Designing an antibody Fv against ribosomal protein uL29

How does an antibody grip a helical surface where charged and greasy side chains lie side by side? Arginines and glutamates need polar partners to replace the water they give up, while the neighbouring leucines and methionine are best covered by nonpolar groups. That is the problem posed by this site on the large ribosomal subunit protein uL29 from a Flavobacteriales bacterium.

Target sequence: MKPAVIREMTLEEVQDALMNERESLDKMRVQHAISPLENPLVLKEKKKDVARLLTELRSREEAQTEETVQEPAQQPAES

Starting Fv: VH: EVKLHQSGAELVNPGASVKISCKAPGYSFLKTAMEWVKQRPGHGLEWIGEIYPKINISNYNEKFKDKATFTADTSSNTAYMQLSSLTSDDSAVYYCAKNNFKYWGQGTTVTVSS VL: DIELTQSPSSMYASLGERVTITCKASQDIGRYLNWFQQKPGKSPKTLIYHADKLMDGVPSRFSGSGSGQDYSLIISSLEFEDMGIYYCLQSGSALLTFGGGTKLELK

Computed backbone of the complex, before any changes:
Amino acid sequence: MKPAVIREMTLEEVQDALMNERESLDKMRVQHAISPLENPLVLKEKKKDVARLLTELRSREEAQTEETVQEPAQQPAES
Amino acid sequence: EVKLHQSGAELVNPGASVKISCKAPGYSFLKTAMEWVKQRPGHGLEWIGEIYPKINISNYNEKFKDKATFTADTSSNTAYMQLSSLTSDDSAVYYCAKNNFKYWGQGTTVTVSS
Amino acid sequence: DIELTQSPSSMYASLGERVTITCKASQDIGRYLNWFQQKPGKSPKTLIYHADKLMDGVPSRFSGSGSGQDYSLIISSLEFEDMGIYYCLQSGSALLTFGGGTKLELK
Repeated sequence: MKPAVIREMTLEEVQDALMNERESLDKMRVQHAISPLENPLVLKEKKKDVARLLTELRSREEAQTEETVQEPAQQPAES
Repeated sequence: EVKLHQSGAELVNPGASVKISCKAPGYSFLKTAMEWVKQRPGHGLEWIGEIYPKINISNYNEKFKDKATFTADTSSNTAYMQLSSLTSDDSAVYYCAKNNFKYWGQGTTVTVSS
Repeated sequence: DIELTQSPSSMYASLGERVTITCKASQDIGRYLNWFQQKPGKSPKTLIYHADKLMDGVPSRFSGSGSGQDYSLIISSLEFEDMGIYYCLQSGSALLTFGGGTKLELK
């Protein structure tokens, strides 16, 4: 999954994708421990996808925190 | 201002476990990750990892993945970090932090007796 | 892992001097870099987030700059209360890393 595709996702979509990809990665790790046929590069690519989603989620939380400081009391009603 | 309150200092034996708590205000607990940081004298700050309470996902620094375990209790707005198999290298001040490290707890000193 | 190299590791400066502390990342971190100040016996305090955004309540003599791999914290005119240890942190990847710290002491 490309970073540009992730940036176009909503916050909820990023959260859902992260939960799904983490679950998929966990299952893949179990299968890898049982079956030696799995290509290690596939596991590495899945780890990268999880990492990209986490990085995006953290960026969204940074932006959300700024908006939270505005949203409850601080409308952009400066002046 | 958001206040994060951590549990008190711990004096523990080698090989034991300790569980540190960090309580956040209810309005902010689910909104962002809870971060955990270690500070030993002379070693600066080390990121241990984070937990996203809303989706119950933890992300660990590989260095700490066999040392630390994160949990969160949404009913009490409290995150926990358990440290296992304690050695003298685990003696440190441990901080929680939230909202992109905007808010920090007061720190919890863990001393592993020699 | 993204390594952050802070320079210098320690320094002495006089009141009123301009102080610059640098943080170099081993790869591009997209300006996801925070600066912290820690005074003895206290929790760290965030000064700057996202490379150049000043936290509320932080004096305007503090500023941040940089992009890509090279970042700086600048204190335009050093004050007595600015003594302490300064850390950078990158969040441009899933693994967050701190710089090694810069101890700032008055001459």

All structures and outcomes here come from computer prediction, and none has been tested in the laboratory. Binder residues are marked VH or VL, and unmarked residues belong to the target. Numbering runs sequentially along each chain and follows no antibody scheme.

In the starting design, target R58 forms a salt bridge with VH E50, hydrogen bonds to the backbone of VL S93 and VL A94, and rests against VL L96. VH Y52 covers target L54 and L57, VH T32 and VH A33 meet E61, and VH N100 and VL H50 hydrogen bond to E62. This design is the first baseline, and any variant that improves on the baseline replaces it.

1. What happens with VH E50Y/N100Y and VL S91D/S93T? The modelled interaction gets much weaker. No reliable pose emerges, so any explanation rests on the old contacts. Tyrosine at VH 50 cannot keep the salt bridge to target R58, and tyrosine at VH 100 puts a large ring where a small amide bonded to E62. Either could be costly.

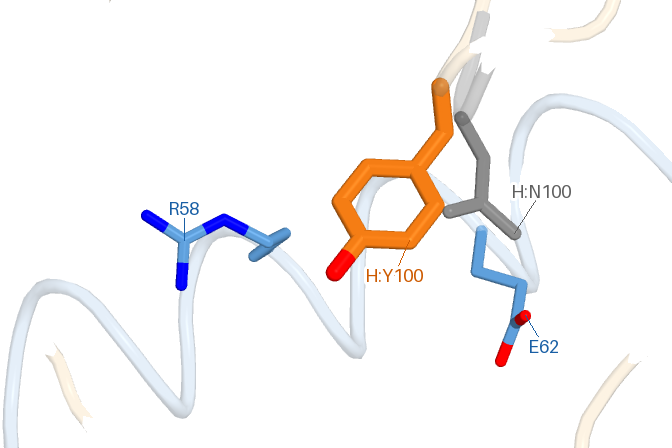
VH N100Y is overlaid on the baseline pose near target R58 and E62, with the old side chain gray, the new one orange and target residues blue. In every panel, a dashed line is a polar contact in that particular model; some don't hold up in repeat predictions, and the text doesn't count them.

2. How does VH T32H/K54Y/I55W fare? It weakens the modelled interaction greatly, and the Fv cannot be placed with confidence. In the baseline, VH T32 lies against target E61, VH K54 grazes Q15 and VH I55 rests on M19. Adjacent aromatic rings may crowd this part of CDR-H2, though no mutation is tested alone.

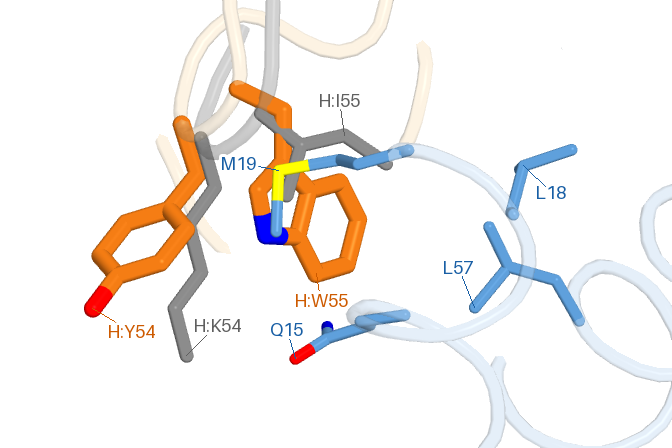
VH I55W and VH K54Y are overlaid on the baseline pose beside target Q15, L18, M19 and L57.

3. What follows from VH N100Q/F101L with VL G92A/L96S? The predicted interaction is weaker, with no dependable pose. Serine removes much of the nonpolar surface that VL L96 offered target R58, and the longer glutamine may misplace the amide that bonded to E62. VH F101 had no lasting target contact and VL G92 only brushed T55, so any effect of theirs may come through loop shape.

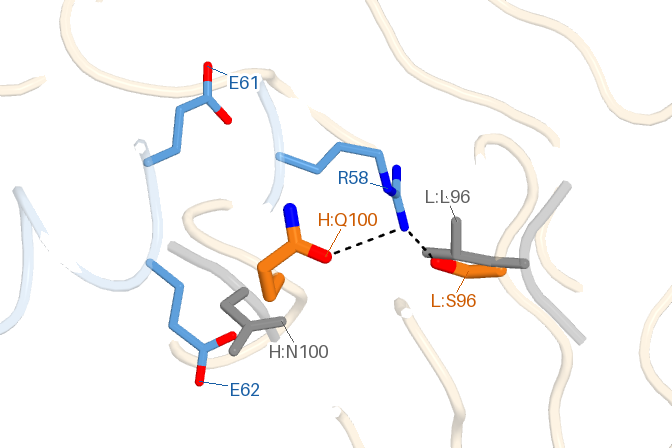
VH N100Q and VL L96S are shown with target R58, E61 and E62.

4. What do VH T32H/Y52F and VL L96I do together? The modelled interaction gets stronger, and this variant becomes the baseline. In CDR-H1, VH H32 still lies against target E61 and adds a hydrogen bond to its backbone. VH F52, lacking the tyrosine hydroxyl, keeps L54 and L57 and also reaches R58 and E61, whose hydrocarbon stems can suit a nonpolar ring. VL I96 stays against R58. Elsewhere, VH K54 settles on Q15 and VH K102 forms a salt bridge with E62. The gain belongs to the set as a whole.

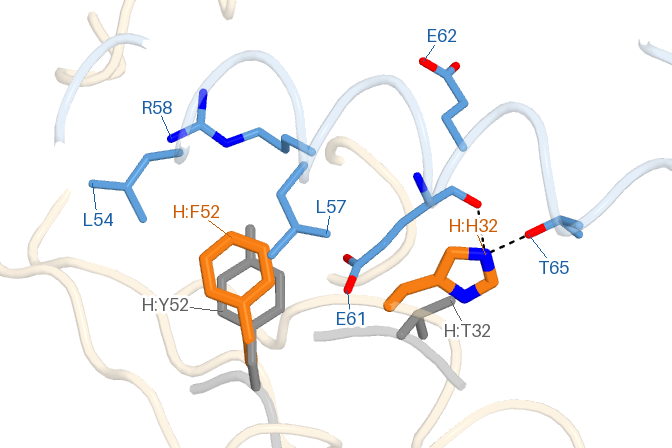
VH Y52F and VH T32H appear with target L54, L57, R58, E61, E62 and T65.

5. Which way do VH K31R/F52Y and VL A94E/I96M move the design? They make the modelled interaction weaker. The pose shifts, and VH H32 loses its bond to the target E61 backbone. VH R31 gives up the lysine's contact with T68, and VH Y52 no longer reaches R58, although VL M96 still does. VL E94 meets L54 where alanine met A51, putting a charged residue beside a nonpolar one, which may be unfavorable.

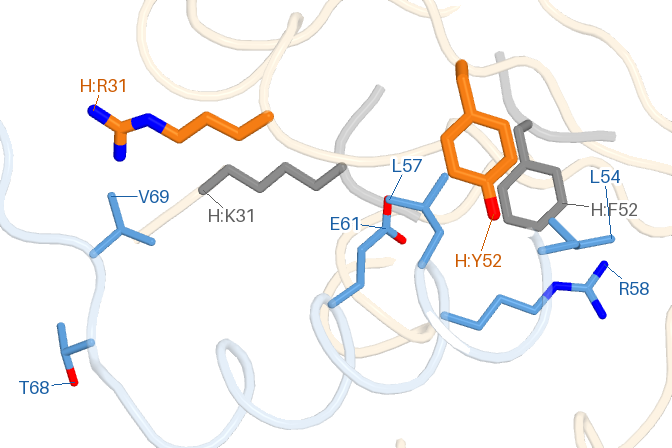
VH F52Y and VH K31R are drawn with target L54, L57, R58, E61, T68 and V69.

6. What is the effect of VH H32D/A33S/F52Y with VL I96K? Predicted binding falls sharply, leaving no trustworthy pose. Charge repulsion is a likely cause: aspartate replaces the histidine that bonded to target E61, and lysine replaces the isoleucine beside R58. The added hydroxyls at VH 33 and VH 52, both near E61, cannot be judged separately.

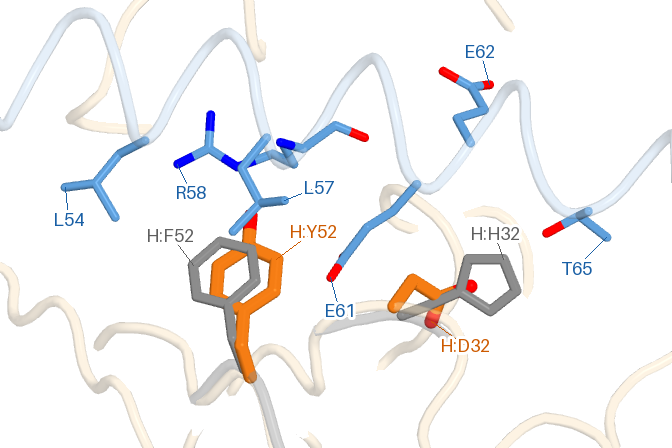
VH F52Y and VH H32D are superimposed on the baseline pose with target L54, L57, R58, E61, E62 and T65.

7. How does the design respond to VH N99D and VL G92L/I96W? Its modelled interaction becomes far weaker, and its placement is uncertain. VH N99 lay at the edge of target E62, where an acid could be repelled. In CDR-L3, leucine and tryptophan add bulk near T55 and R58 and may distort the loop whose backbone holds that arginine.

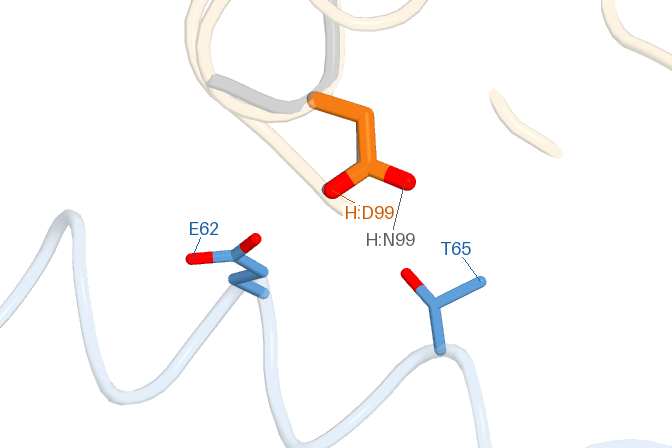
VH N99D is overlaid on the baseline pose near target E62 and T65.

8. What comes of pairing VH N100A with VL S93W? The modelled interaction strengthens, and both mutations enter the baseline. VH A100 still touches target E62 but cannot form the asparagine's hydrogen bond. VL W93 keeps the bond to R58, which uses the binder's backbone and so needs no particular side chain. The salt bridge from VH K102 to E62 and the backbone bond from VL A94 to T55 both disappear. These contacts do not explain the improvement.

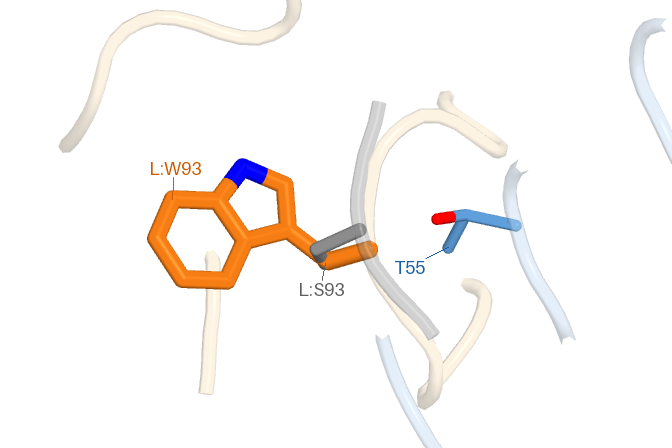
VL S93W is shown with target T55.

9. What does VH H32K/K102N do? The modelled interaction gets much weaker. Yet VH K32 keeps the histidine's contacts with target E61, and VH N102 gives up only a marginal contact with E62. VH K31 loses a backbone bond to Q64 and VH F52 leaves R58, while VL H50 gains a bond to E62. These modest exchanges do not readily account for so large a drop.

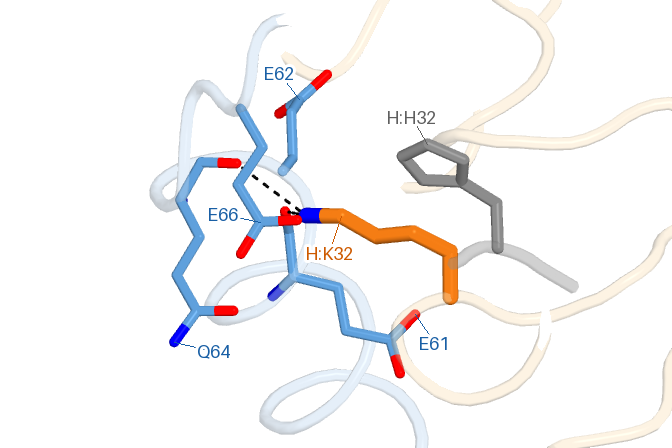
VH H32K appears with target E61, E62, Q64 and E66.

10. How do VH E50Q/S58I/N59D and VL S91G compare with the baseline? The predicted interaction is far weaker, and no pose is convincing. Glutamine at VH 50 is about the size of glutamate but lacks the charge that paired with target R58. VH N59 bonded to R22 and lay against L54, where a carboxylate may be poorly solvated. VH S58 reached R22 through its backbone, and VL S91 only skirted R58. As in variant 1, the missing salt bridge is a plausible but unproven cause.

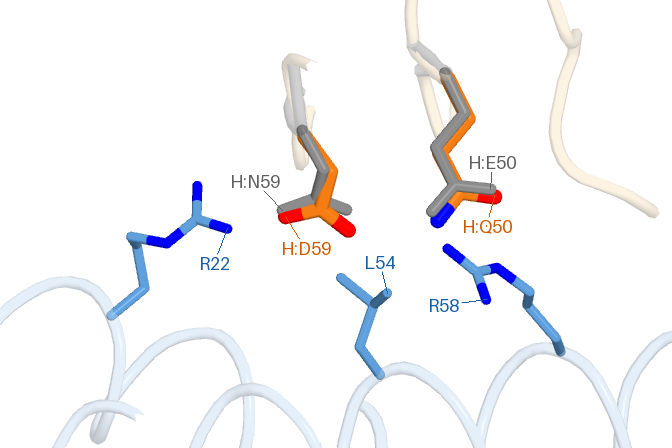
VH N59D and VH E50Q are superimposed on the baseline pose with target R22, L54 and R58.

11. What results from VH F52L/N59A/K102L? The modelled interaction weakens severely, with no settled pose. The ring of VH F52 spanned target L54, L57, R58 and E61, and leucine probably covers that patch less fully. Alanine at VH 59 removes the amide near R22 and L54, while leucine at VH 102 removes a positive charge near E62.

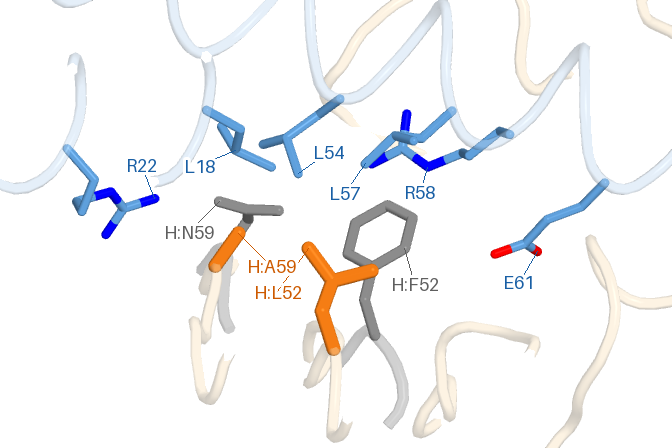
VH F52L and VH N59A are drawn with target L18, R22, L54, L57, R58 and E61.

12. Where do VH I55S/S58A and VL Y49I/A94S lead? They give a much weaker modelled interaction and an unresolved pose. VH I55 covered target Q15 and M19, so a small polar serine may leave that patch exposed. The other mutations look milder, since VH S58 and VL A94 made their hydrogen bonds through the backbone, and the framework residue VL Y49 scarcely reached E62.

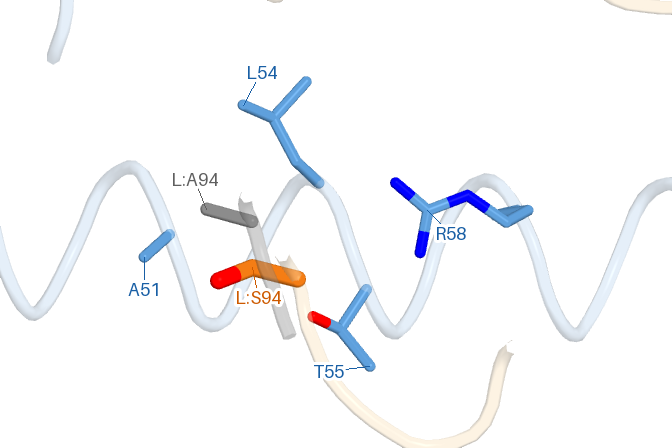
VL A94S is shown with target A51, L54, T55 and R58.

13. What happens when the baseline takes VL Y32H/G92I/I96L? The modelled interaction gets weaker. The shorter VL H32 loses the tyrosine's hydrogen bond to target S59, and VL L96 makes only glancing contact with R58, suggesting that side-chain branching matters here. VH F52 also leaves R58, and VL A94 leaves A51. New contacts, including a backbone bond from VL I92 to T55, apparently fail to compensate.

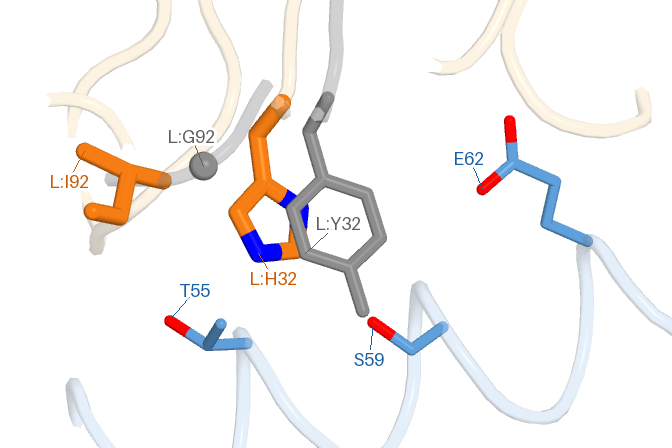
VL Y32H and VL G92I appear with target T55, S59 and E62.

14. How does VH F52Y fare alongside VL A94Q? Predicted binding is much weaker. As in variant 5, the tyrosine loses contact with target R58, and the longer residue at VL 94 trades A51 for L54 while keeping its backbone bond to R58. New contacts from VH V2 and VH S28 to E66 do not rescue it. Glutamine is neutral, so length at VL 94 may matter more than charge, but the tyrosine common to both variants could equally be responsible.

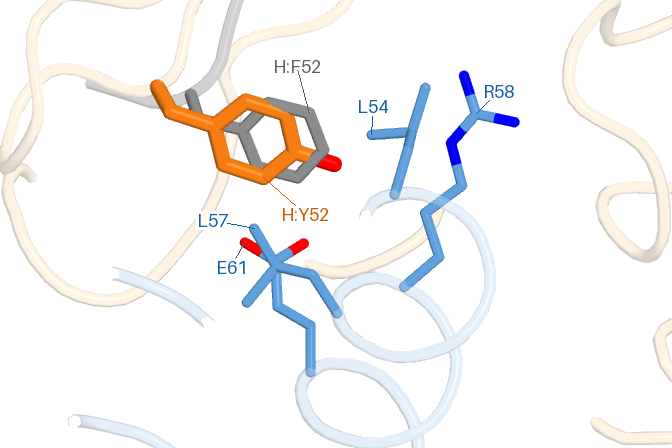
VH F52Y is drawn with target L54, L57, R58 and E61.

15. What is the effect of VH Y27L/S58Q with VL Y32K/A94S? The modelled interaction gets stronger, making this the new baseline. In CDR-L1, VL K32 keeps the hydrogen bond to target S59 and adds a salt bridge to E62, which tyrosine could not form. VL S94 stays against A51 and makes backbone bonds to T55 and R58, and the VL S91 backbone now bonds to R58 too. VH Q58 retains the backbone bond to R22, VH I57 gains L18, and VH L27 has no persistent target contact. VH F52 loses R58 here as well, so that loss alone is unlikely to explain the earlier declines. VL A94S also appeared in variant 12, which shows how little a combined result says about one mutation.

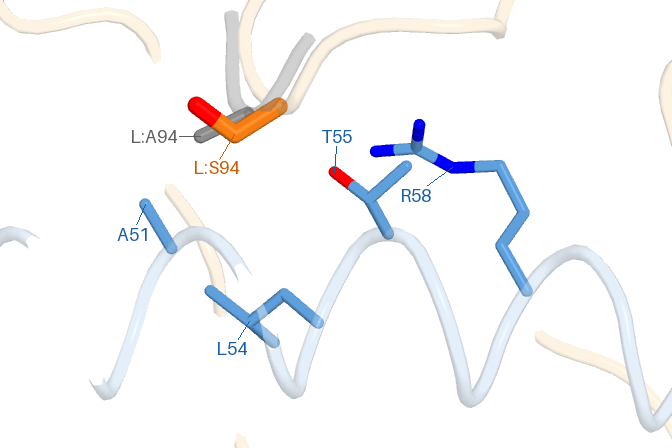
VL A94S appears beside target A51, L54, T55 and R58.

Variant 15 is the best design overall, carrying VH Y27L/T32H/Y52F/S58Q/N100A and VL Y32K/S93W/A94S/L96I from variants 4, 8 and 15. Its modelled interaction is far stronger than that of the starting design, and its interface is predicted with moderate confidence.

Final Fv: VH: EVKLHQSGAELVNPGASVKISCKAPGLSFLKHAMEWVKQRPGHGLEWIGEIFPKINIQNYNEKFKDKATFTADTSSNTAYMQLSSLTSDDSAVYYCAKNAFKYWGQGTTVTVSS VL: DIELTQSPSSMYASLGERVTITCKASQDIGRKLNWFQQKPGKSPKTLIYHADKLMDGVPSRFSGSGSGQDYSLIISSLEFEDMGIYYCLQSGWSLITFGGGTKLELK

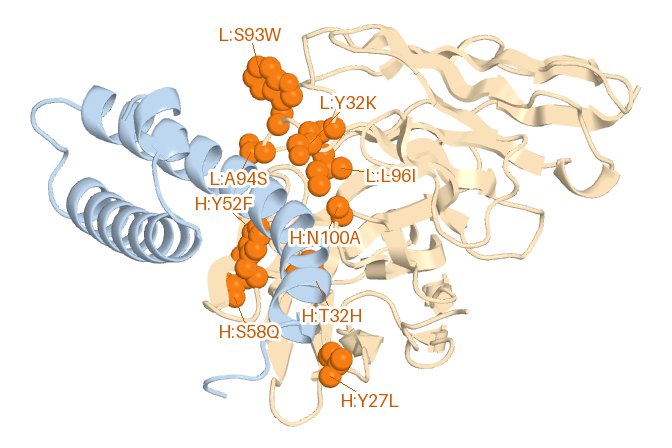
The whole final complex is shown with the target pale blue, the binder pale orange and the side chains that differ from the start as orange spheres.

What, then, does this target want from a binder? The predictions favor enclosing target R58 with a glutamate at VH 50, an isoleucine at VL 96 and hydrogen bonds from the CDR-L3 backbone. That loop accommodates tryptophan at VL 93, while the better designs keep a small alanine or serine at VL 94 against A51. For the nonpolar surface, they favor phenylalanine at VH 52 over L54 and L57, supported by asparagine at VH 59, and isoleucines at VH 55 and VH 57 around M19 and L18. For the acidic stretch, they favor histidine at VH 32 by E61, alanine at VH 100 and lysine at VL 32 by E62, and lysine at VH 102 by E66.

The predictions disfavor removing the charge at VH 50, placing acids near E61 and E62 or lysine beside R58, lengthening VL 94, adding bulk at VL 92 or VH 100, and replacing VH F52 or VH I55. Every variant changes several residues, so each of these preferences is an inference from combinations.